Client: Which surface of the target does this 63-residue minibinder cover? The target is a VapC family toxin from a type II toxin-antitoxin system of the TACK group, possibly one domain of it.
Target sequence: MRLVLDTSFLLELRKGKYSDLLREESVDVGDVGISILSLYELLVGAYYLREKGDYSELLWLDSLLRWVSIYPLDEEGIRLAAQLKANSMRRGDVYPDMDLLIATSVRPSKILTCDEDHERMRDELREHGIEVVMCGKGHRGKRDA
Starting binder: MLKLRLDPGVKYSRVELILLSFEFIKEFKEEVAERRGVSDDKKISEEDYPEYMRLFEEVFANA

Consultant: Mostly a helical face rich in leucine and tryptophan, with L13, L22, L59, W60, L64 and W67 on the target. Polar and charged neighbours surround them, including R14, D31, D62, S63 and R66, and a loop runs through G53 and D54. The binder lays two helices here, joined by a loop that meets the target's Y55 and S56. Everything discussed here, structures and binding effects alike, is computed, not measured. The starting design is the first template.

Client: Is the F22H, E46D, Y49W, F60I variant predicted to strengthen or weaken binding?

Consultant: Predicted to weaken it, by a large margin. In helix 1, F22 rests against the target's L13, W60 and L64, while H22 meets only R14, hydrogen-bonding to its backbone. In helix 2, W49 keeps Y55 and L59 and adds L58, but loses Y49's hydrogen bond to D62. D46 still touches Y55, and I60 still touches W67. A polar histidine probably suits the greasy patch at position 22 poorly, though four changes share the result. The template stays as it is.

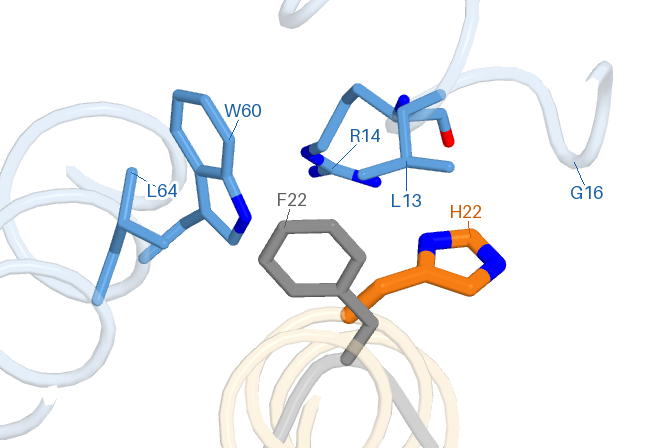
F22H on the binder, with the target's L13, R14, G16, W60 and L64; the old side chain is gray, the new one orange and the target's residues blue. Here and below, any dashes link polar atoms that lie close in one sampled model; the text counts only contacts that most of the models share.

Client: Assume M53F were introduced. Is binding predicted to drop?

Consultant: No, it's predicted to rise, and plainly. M53, in helix 2, makes no steady contact with the target. F53 reaches L59, D62 and S63, and its neighbour Y49 gains L58. The likely reason is that a large aromatic ring buries more surface against L59. M53F joins the template.

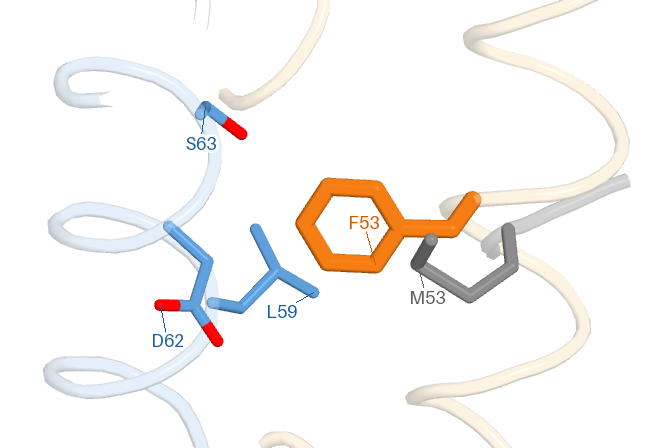
M53F on the binder, with the target's L59, D62 and S63.

Client: Is binding lost with L19H, K29Q, K43L and F60I together?

Consultant: Yes, predicted binding declines steeply. H19, in helix 1, touches the same target residues as L19 did: S19, L22 and R23. Further along that helix, Q29 gains a hydrogen bond to the target's R14. L43 in the loop stays on D54, and I60 in helix 2 stays on W67. Elsewhere, I18 loses L64 and W67, and the binder's R14 loses its hydrogen bond to S69. Histidine is a more polar partner for L22 than leucine, which may contribute, but the step can't isolate it. The template is unchanged.

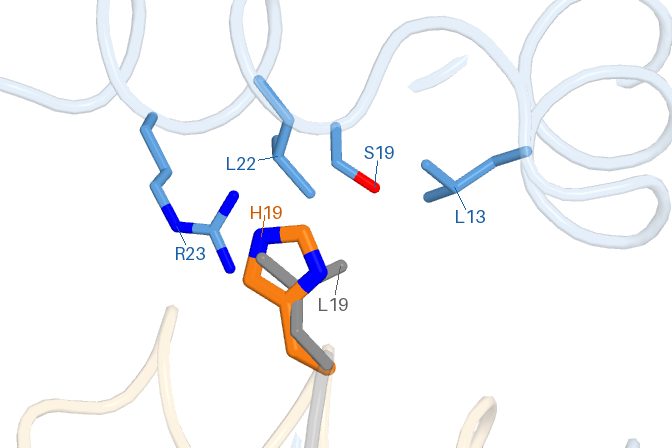
L19H on the binder, with the target's L13, S19, L22 and R23.

Client: F56H: keep or toss, binding-wise?

Consultant: Toss; predicted binding worsens greatly. F56 sits in helix 2 against the target's R66 and W67. H56 keeps R66 but gives up W67 for a hydrogen bond to S63. Nearby, Y49 loses its hydrogen bond to D62, and F53 loses S63. This change stands alone, so the loss belongs to it. Histidine's smaller, more polar ring is probably a poorer match for W67. F56 stays in the template.

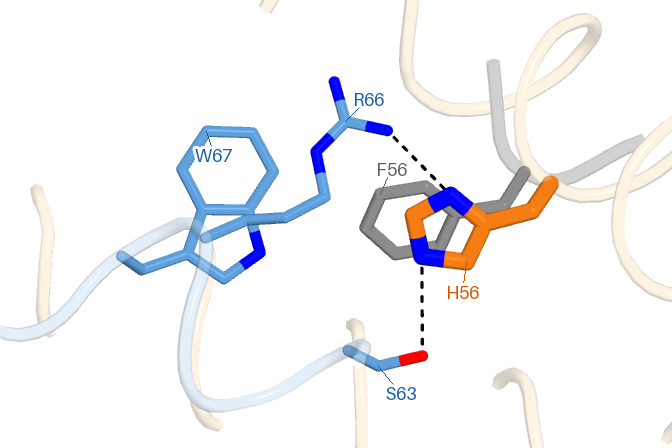
F56H on the binder, with the target's S63, R66 and W67.

Client: Is complex formation favoured or disfavoured by V15A, I44V, F53M and F60A?

Consultant: Disfavoured, plainly, according to the prediction. A15, in helix 1, keeps the target's L22 and R23 but loses S26. V44, in the loop, still covers Y55, S56 and L59, and its backbone hydrogen bond to S56 gives way to one with D54. In helix 2, M53 retains only D62 of F53's three partners, while A60 holds W67 and adds R66. The binder's R14 also loses its hydrogen bonds to S69 and to the backbone of V32. Three of the changes trim greasy bulk, a plausible cause, but the cost can't be divided among them. The template stands.

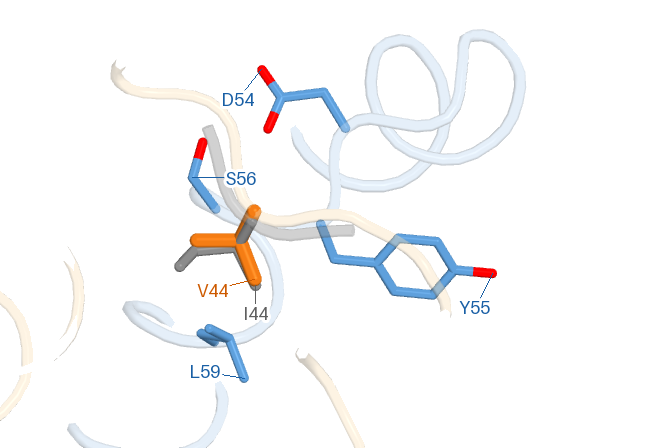
I44V on the binder, with the target's D54, Y55, S56 and L59.

Client: Is the S21T, E46K, P50D, A61G variant predicted to strengthen or weaken binding?

Consultant: Predicted to strengthen it, plainly. S21, in helix 1, has only slight contact with the target's S63 and W67; T21 sits firmly against S63 and hydrogen-bonds to W67. The other three are in helix 2. K46 touches Y55 just as E46 did, D50 is as free of the target as P50, and G61 grazes R66 as A61 did. K43 also gains a hydrogen bond to the backbone of K52. Threonine's extra methyl group may help at position 21, but the gain belongs to the set. All four changes enter the template.

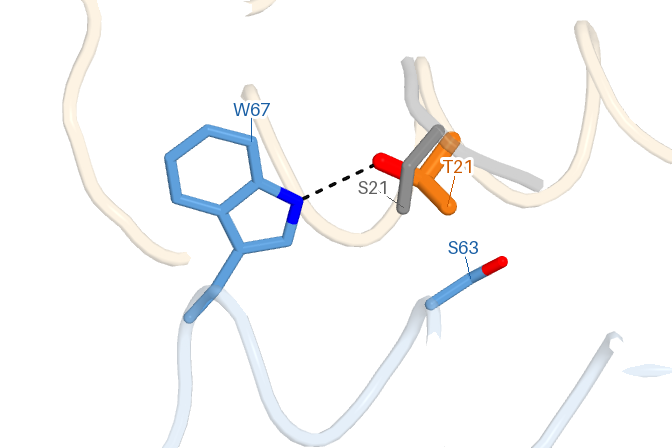
S21T on the binder, with the target's S63 and W67.

Client: Assume T21S, F22L, I25F and Y49L were introduced. Is binding predicted to drop?

Consultant: Yes, predicted to drop, plainly. In helix 1, S21 keeps the hydrogen bond to the target's W67 but loses S63. L22 keeps L13 and R14 but loses W60 and L64, and F25 trades L59 for R14 and S56 while staying on W60. In helix 2, L49 keeps Y55 and L59 but loses L58 and the hydrogen bond to D62. Leucine's side chain can't form that bond, which may matter, though no single change can be blamed. The template remains.

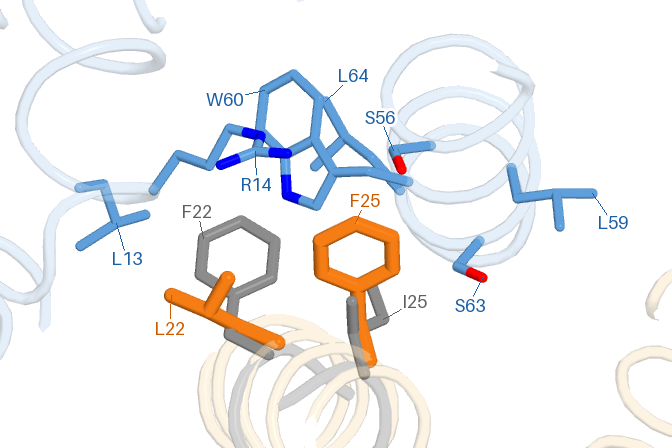
F22L and I25F on the binder, with the target's L13, R14, S56, L59, W60, S63 and L64.

Client: Is binding lost with T21S, K42P, K46E and F53M?

Consultant: No, it's preserved, by prediction. S21 keeps the hydrogen bond to the target's W67 without touching S63. P42, in the loop, is as clear of the target as K42, and E46 stays on Y55 in helix 2. M53 is left with a faint touch on D62, where F53 also covered L59 and S63. The contacts don't explain why that costs nothing here; F56 does gain S63. With no improvement, the template keeps its own residues.

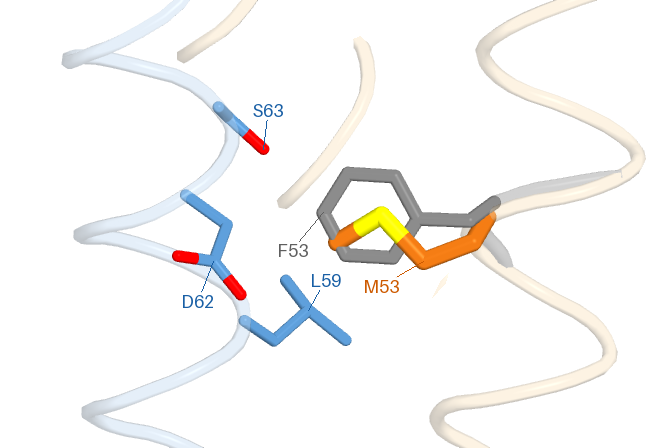
F53M on the binder, with the target's L59, D62 and S63.

Client: F22L alone: keep or toss, binding-wise?

Consultant: Either; predicted binding is about the same. L22 holds the target's L13 and W60 but lets go of R14 and L64, and nearby L19 loses L13 and L22. Leucine is smaller than phenylalanine but still greasy, which probably suffices for this patch. F22 stays in the template.

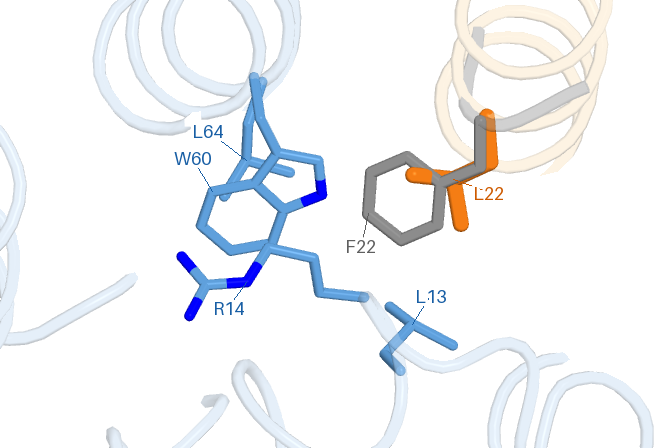
F22L on the binder, with the target's L13, R14, W60 and L64.

Client: Is complex formation favoured or disfavoured by V15I, L19F, F28Y and A63L?

Consultant: Neither; it's predicted to stay about level. Three of the changes are in helix 1. I15 swaps the target's R23 for S26 and keeps L22; F19 keeps S19, L22 and R23 but leaves L13; Y28 loses its contact with L59. At the binder's tail, L63 gains W67, which A63 only grazed. All four new residues keep some greasy or aromatic character, which may be why the set is tolerated. None is carried forward.

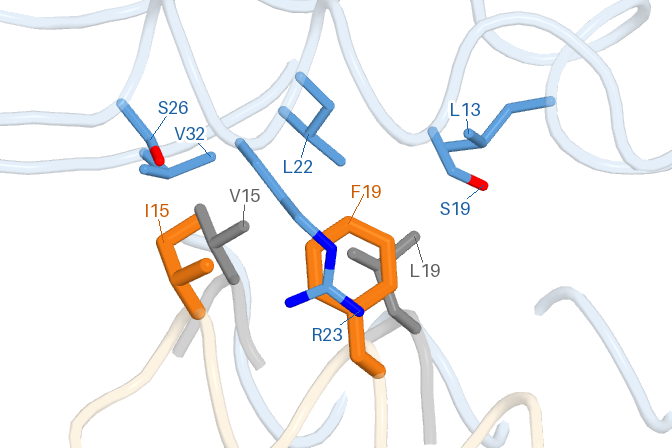
L19F and V15I on the binder, with the target's L13, S19, L22, R23, S26 and V32.

Client: Is the T21W, F22Y, F53Q, F56Y variant predicted to strengthen or weaken binding?

Consultant: Predicted to weaken it, heavily. In helix 1, W21 covers the target's W60, S63 and L64 but loses the hydrogen bond to W67. Y22 leaves R14, W60 and L64 and hydrogen-bonds to D144 and the backbones of L13 and G16. In helix 2, Q53 swaps F53's three contacts for a hydrogen bond to R66, while Y56 keeps R66 and W67 and adds a hydrogen bond to W67. Polar groups replacing greasy contact at 22 and 53 may be to blame, but the step can't separate them. The template holds.

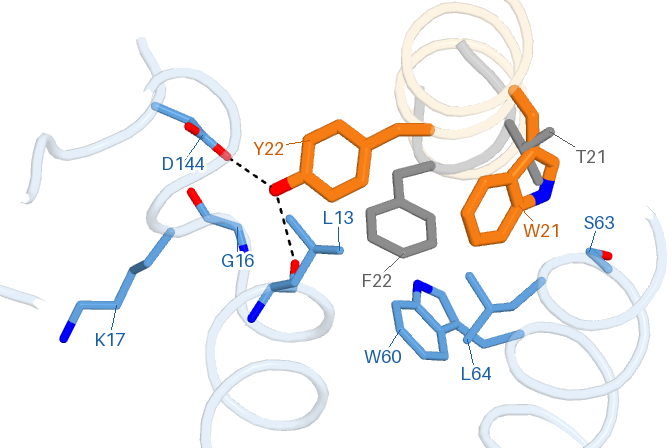
F22Y and T21W on the binder, with the target's L13, G16, K17, W60, S63, L64 and D144.

Client: Assume Y52K were introduced. Is binding predicted to drop?

Consultant: Yes, predicted to drop, plainly. Y52, in helix 2, lies against the target's L59 and S63 and hydrogen-bonds to S63. K52 keeps L59 and the hydrogen bond but covers S63 less. Around it, F53 loses L59 and S63, and the binder's R14 loses its hydrogen bond to S69. A charged, flexible lysine probably fills this spot less well than an aromatic ring. Y52 stays.

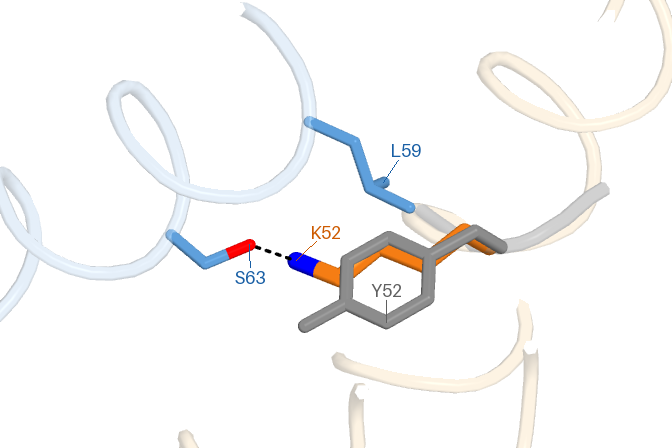
Y52K on the binder, with the target's L59 and S63.

Client: Is binding lost with R14Y, I44K, S45D and Y49M?

Consultant: Yes, predicted binding declines sharply, and the modelled complex is too uncertain for its new contacts to be read. What's at stake is clear from the template. In helix 1, the binder's R14 forms a salt bridge with D31 and hydrogen bonds to S69 and the backbone of W67. In the loop, I44 lies on Y55 and S56, and S45 makes slight contact with G53 and Y55. In helix 2, Y49 covers Y55, L58 and L59 and hydrogen-bonds to D62. Tyrosine has no positive charge to pair with D31, a likely part of the loss, but the four can't be separated. The template is kept.

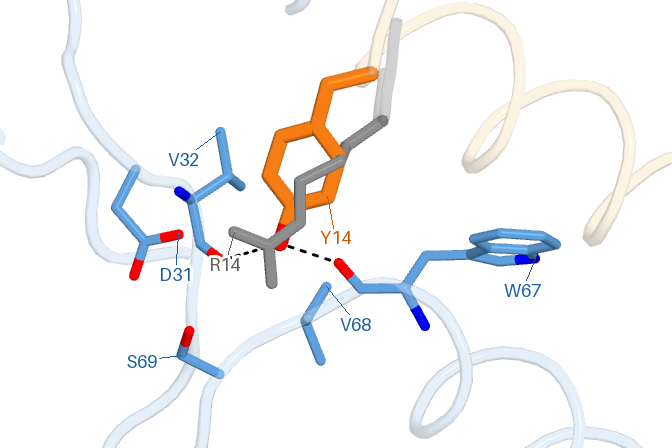
R14Y on the binder, with the target's D31, V32, W67, V68 and S69.

Client: K43S: keep or toss, binding-wise?

Consultant: Either; binding is predicted to be unaffected. K43, in the loop, hydrogen-bonds to the backbone of the target's K52 and lies along G53 and D54. S43 keeps only D54. The lysine's extra contacts seemingly add little. K43 remains in the template.

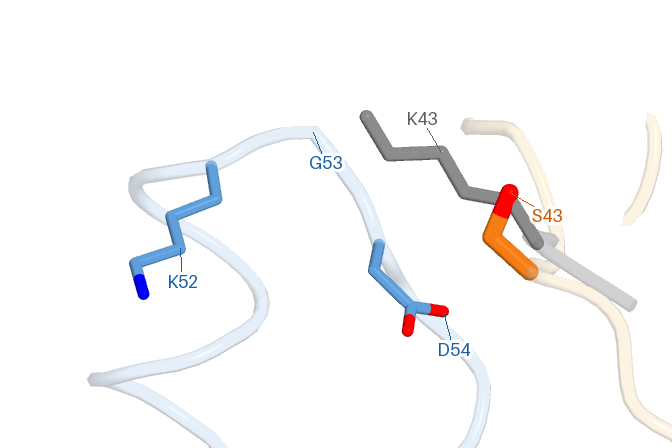
K43S on the binder, with the target's K52, G53 and D54.

Client: Is complex formation favoured or disfavoured by F28Y?

Consultant: Neither; it's predicted to be about the same. Position 28, in helix 1, touches the target's L59 with either residue. The aromatic ring is retained, which probably explains the tolerance. F28 stays.

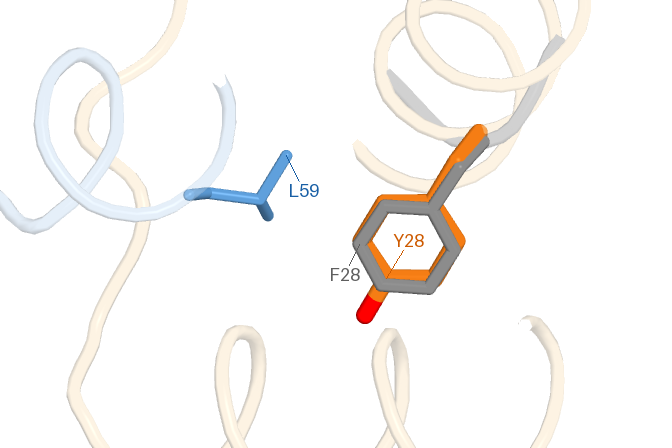
F28Y on the binder, with the target's L59.

Client: Is the E16Q, F22L, S45T, K46E variant predicted to strengthen or weaken binding?

Consultant: Neither; predicted binding stays about the same. In helix 1, Q16 is as clear of the target as E16, and L22 keeps L13 and W60 but loses R14 and L64. T45 grazes G53 and Y55 from the loop, as S45 does, and E46 stays on Y55 in helix 2. Most contacts survive, consistent with the level result. The template is unchanged.

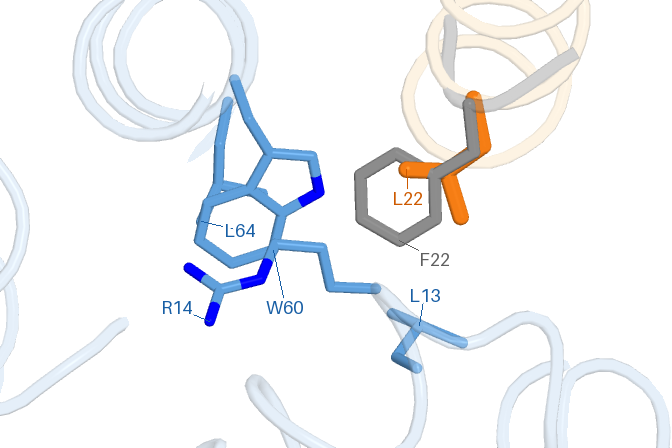
F22L on the binder, within the four-change variant, with the target's L13, R14, W60 and L64.

Client: Assume S45T were introduced by itself. Is binding predicted to drop?

Consultant: No, predicted to stay level. In the loop, T45 has the same slight contact with the target's G53 and Y55 as S45. The added methyl group apparently finds nothing new to touch. S45 stays.

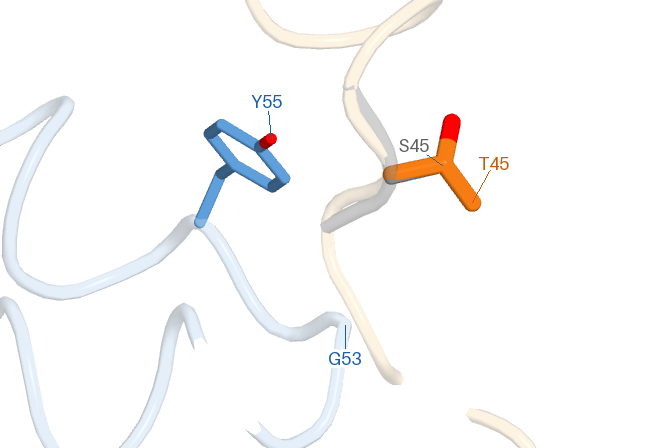
S45T on the binder, with the target's G53 and Y55.

Client: Is binding lost with K29R?

Consultant: No, it's preserved, by prediction. Near the end of helix 1, K29 and R29 both graze the target's S56. The positive charge is unchanged too, so a level result is unsurprising. K29 stays.

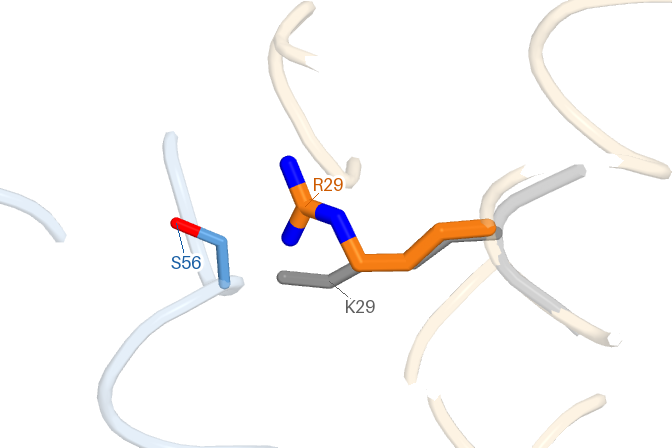
K29R on the binder, with the target's S56.

Client: T21S, K42I, K46E and D50P: keep or toss, binding-wise?

Consultant: Either; predicted binding is about the same. In helix 1, S21 hydrogen-bonds to the target's S63 instead of W67. I42 gains a slight touch on S56 from the loop. In helix 2, E46 stays on Y55, and P50 is as remote as D50. I44 regains L59 while F28 loses it, so contacts shift without a clear net effect. The template is kept.

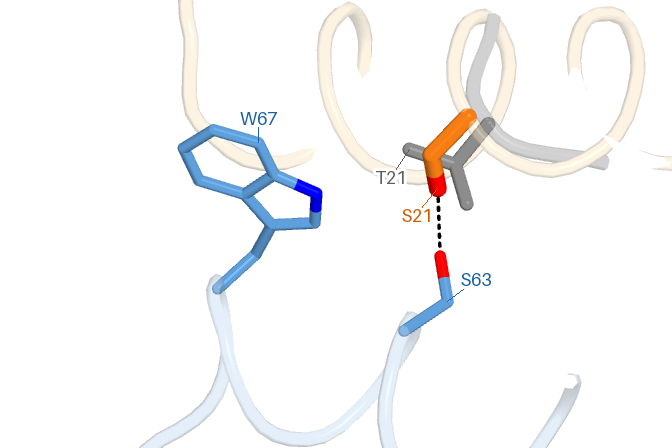
T21S on the binder, with the target's S63 and W67.

Client: Which design is the overall best, then?

Consultant: The template carrying M53F, S21T, E46K, P50D and A61G, predicted to bind better than the starting design.
Best design: MLKLRLDPGVKYSRVELILLTFEFIKEFKEEVAERRGVSDDKKISKEDYDEYFRLFEEVFGNA

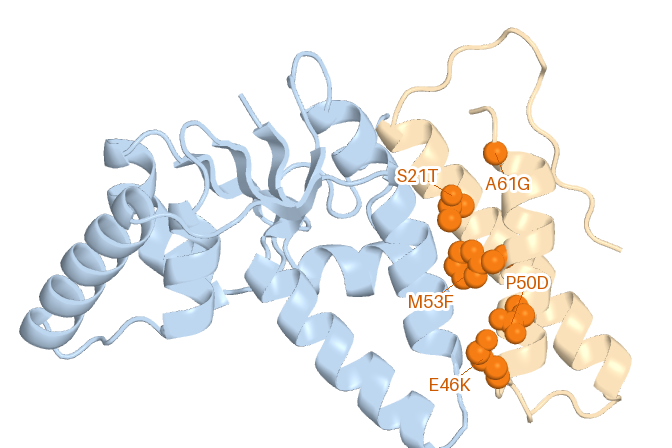
The whole final complex, with the target pale blue, the binder pale orange and the side chains that differ from the start as orange spheres.

Client: What does this target want from a binder?

Consultant: The predictions favor greasy and aromatic side chains over the target's leucines and tryptophans. The clearest cases are F56 against W67 and Y52 against L59 and S63, since histidine at 56 and lysine at 52 each weaken predicted binding alone. At 53, phenylalanine helps when introduced, though one combination tolerates methionine. Position 22 accepts phenylalanine or leucine; histidine and tyrosine there appear only in heavily weakened sets.

Other advice is less certain. Keep R14 for D31, Y49 for D62 and L58, and I44 for Y55, because every set altering them is predicted to bind worse, though other changes came along each time. L19 needs a greasy residue: phenylalanine is tolerated within a set, while histidine appears in a poor one. Position 21 suits a small residue able to hydrogen-bond, threonine or serine.

Positions 28, 29, 43 and 45 tolerate the single swaps tried, and 46 accepts either charge within sets, so they offer room for other design needs. Above all, avoid putting polar or charged groups where the binder must cover L59, W60, L64 or W67.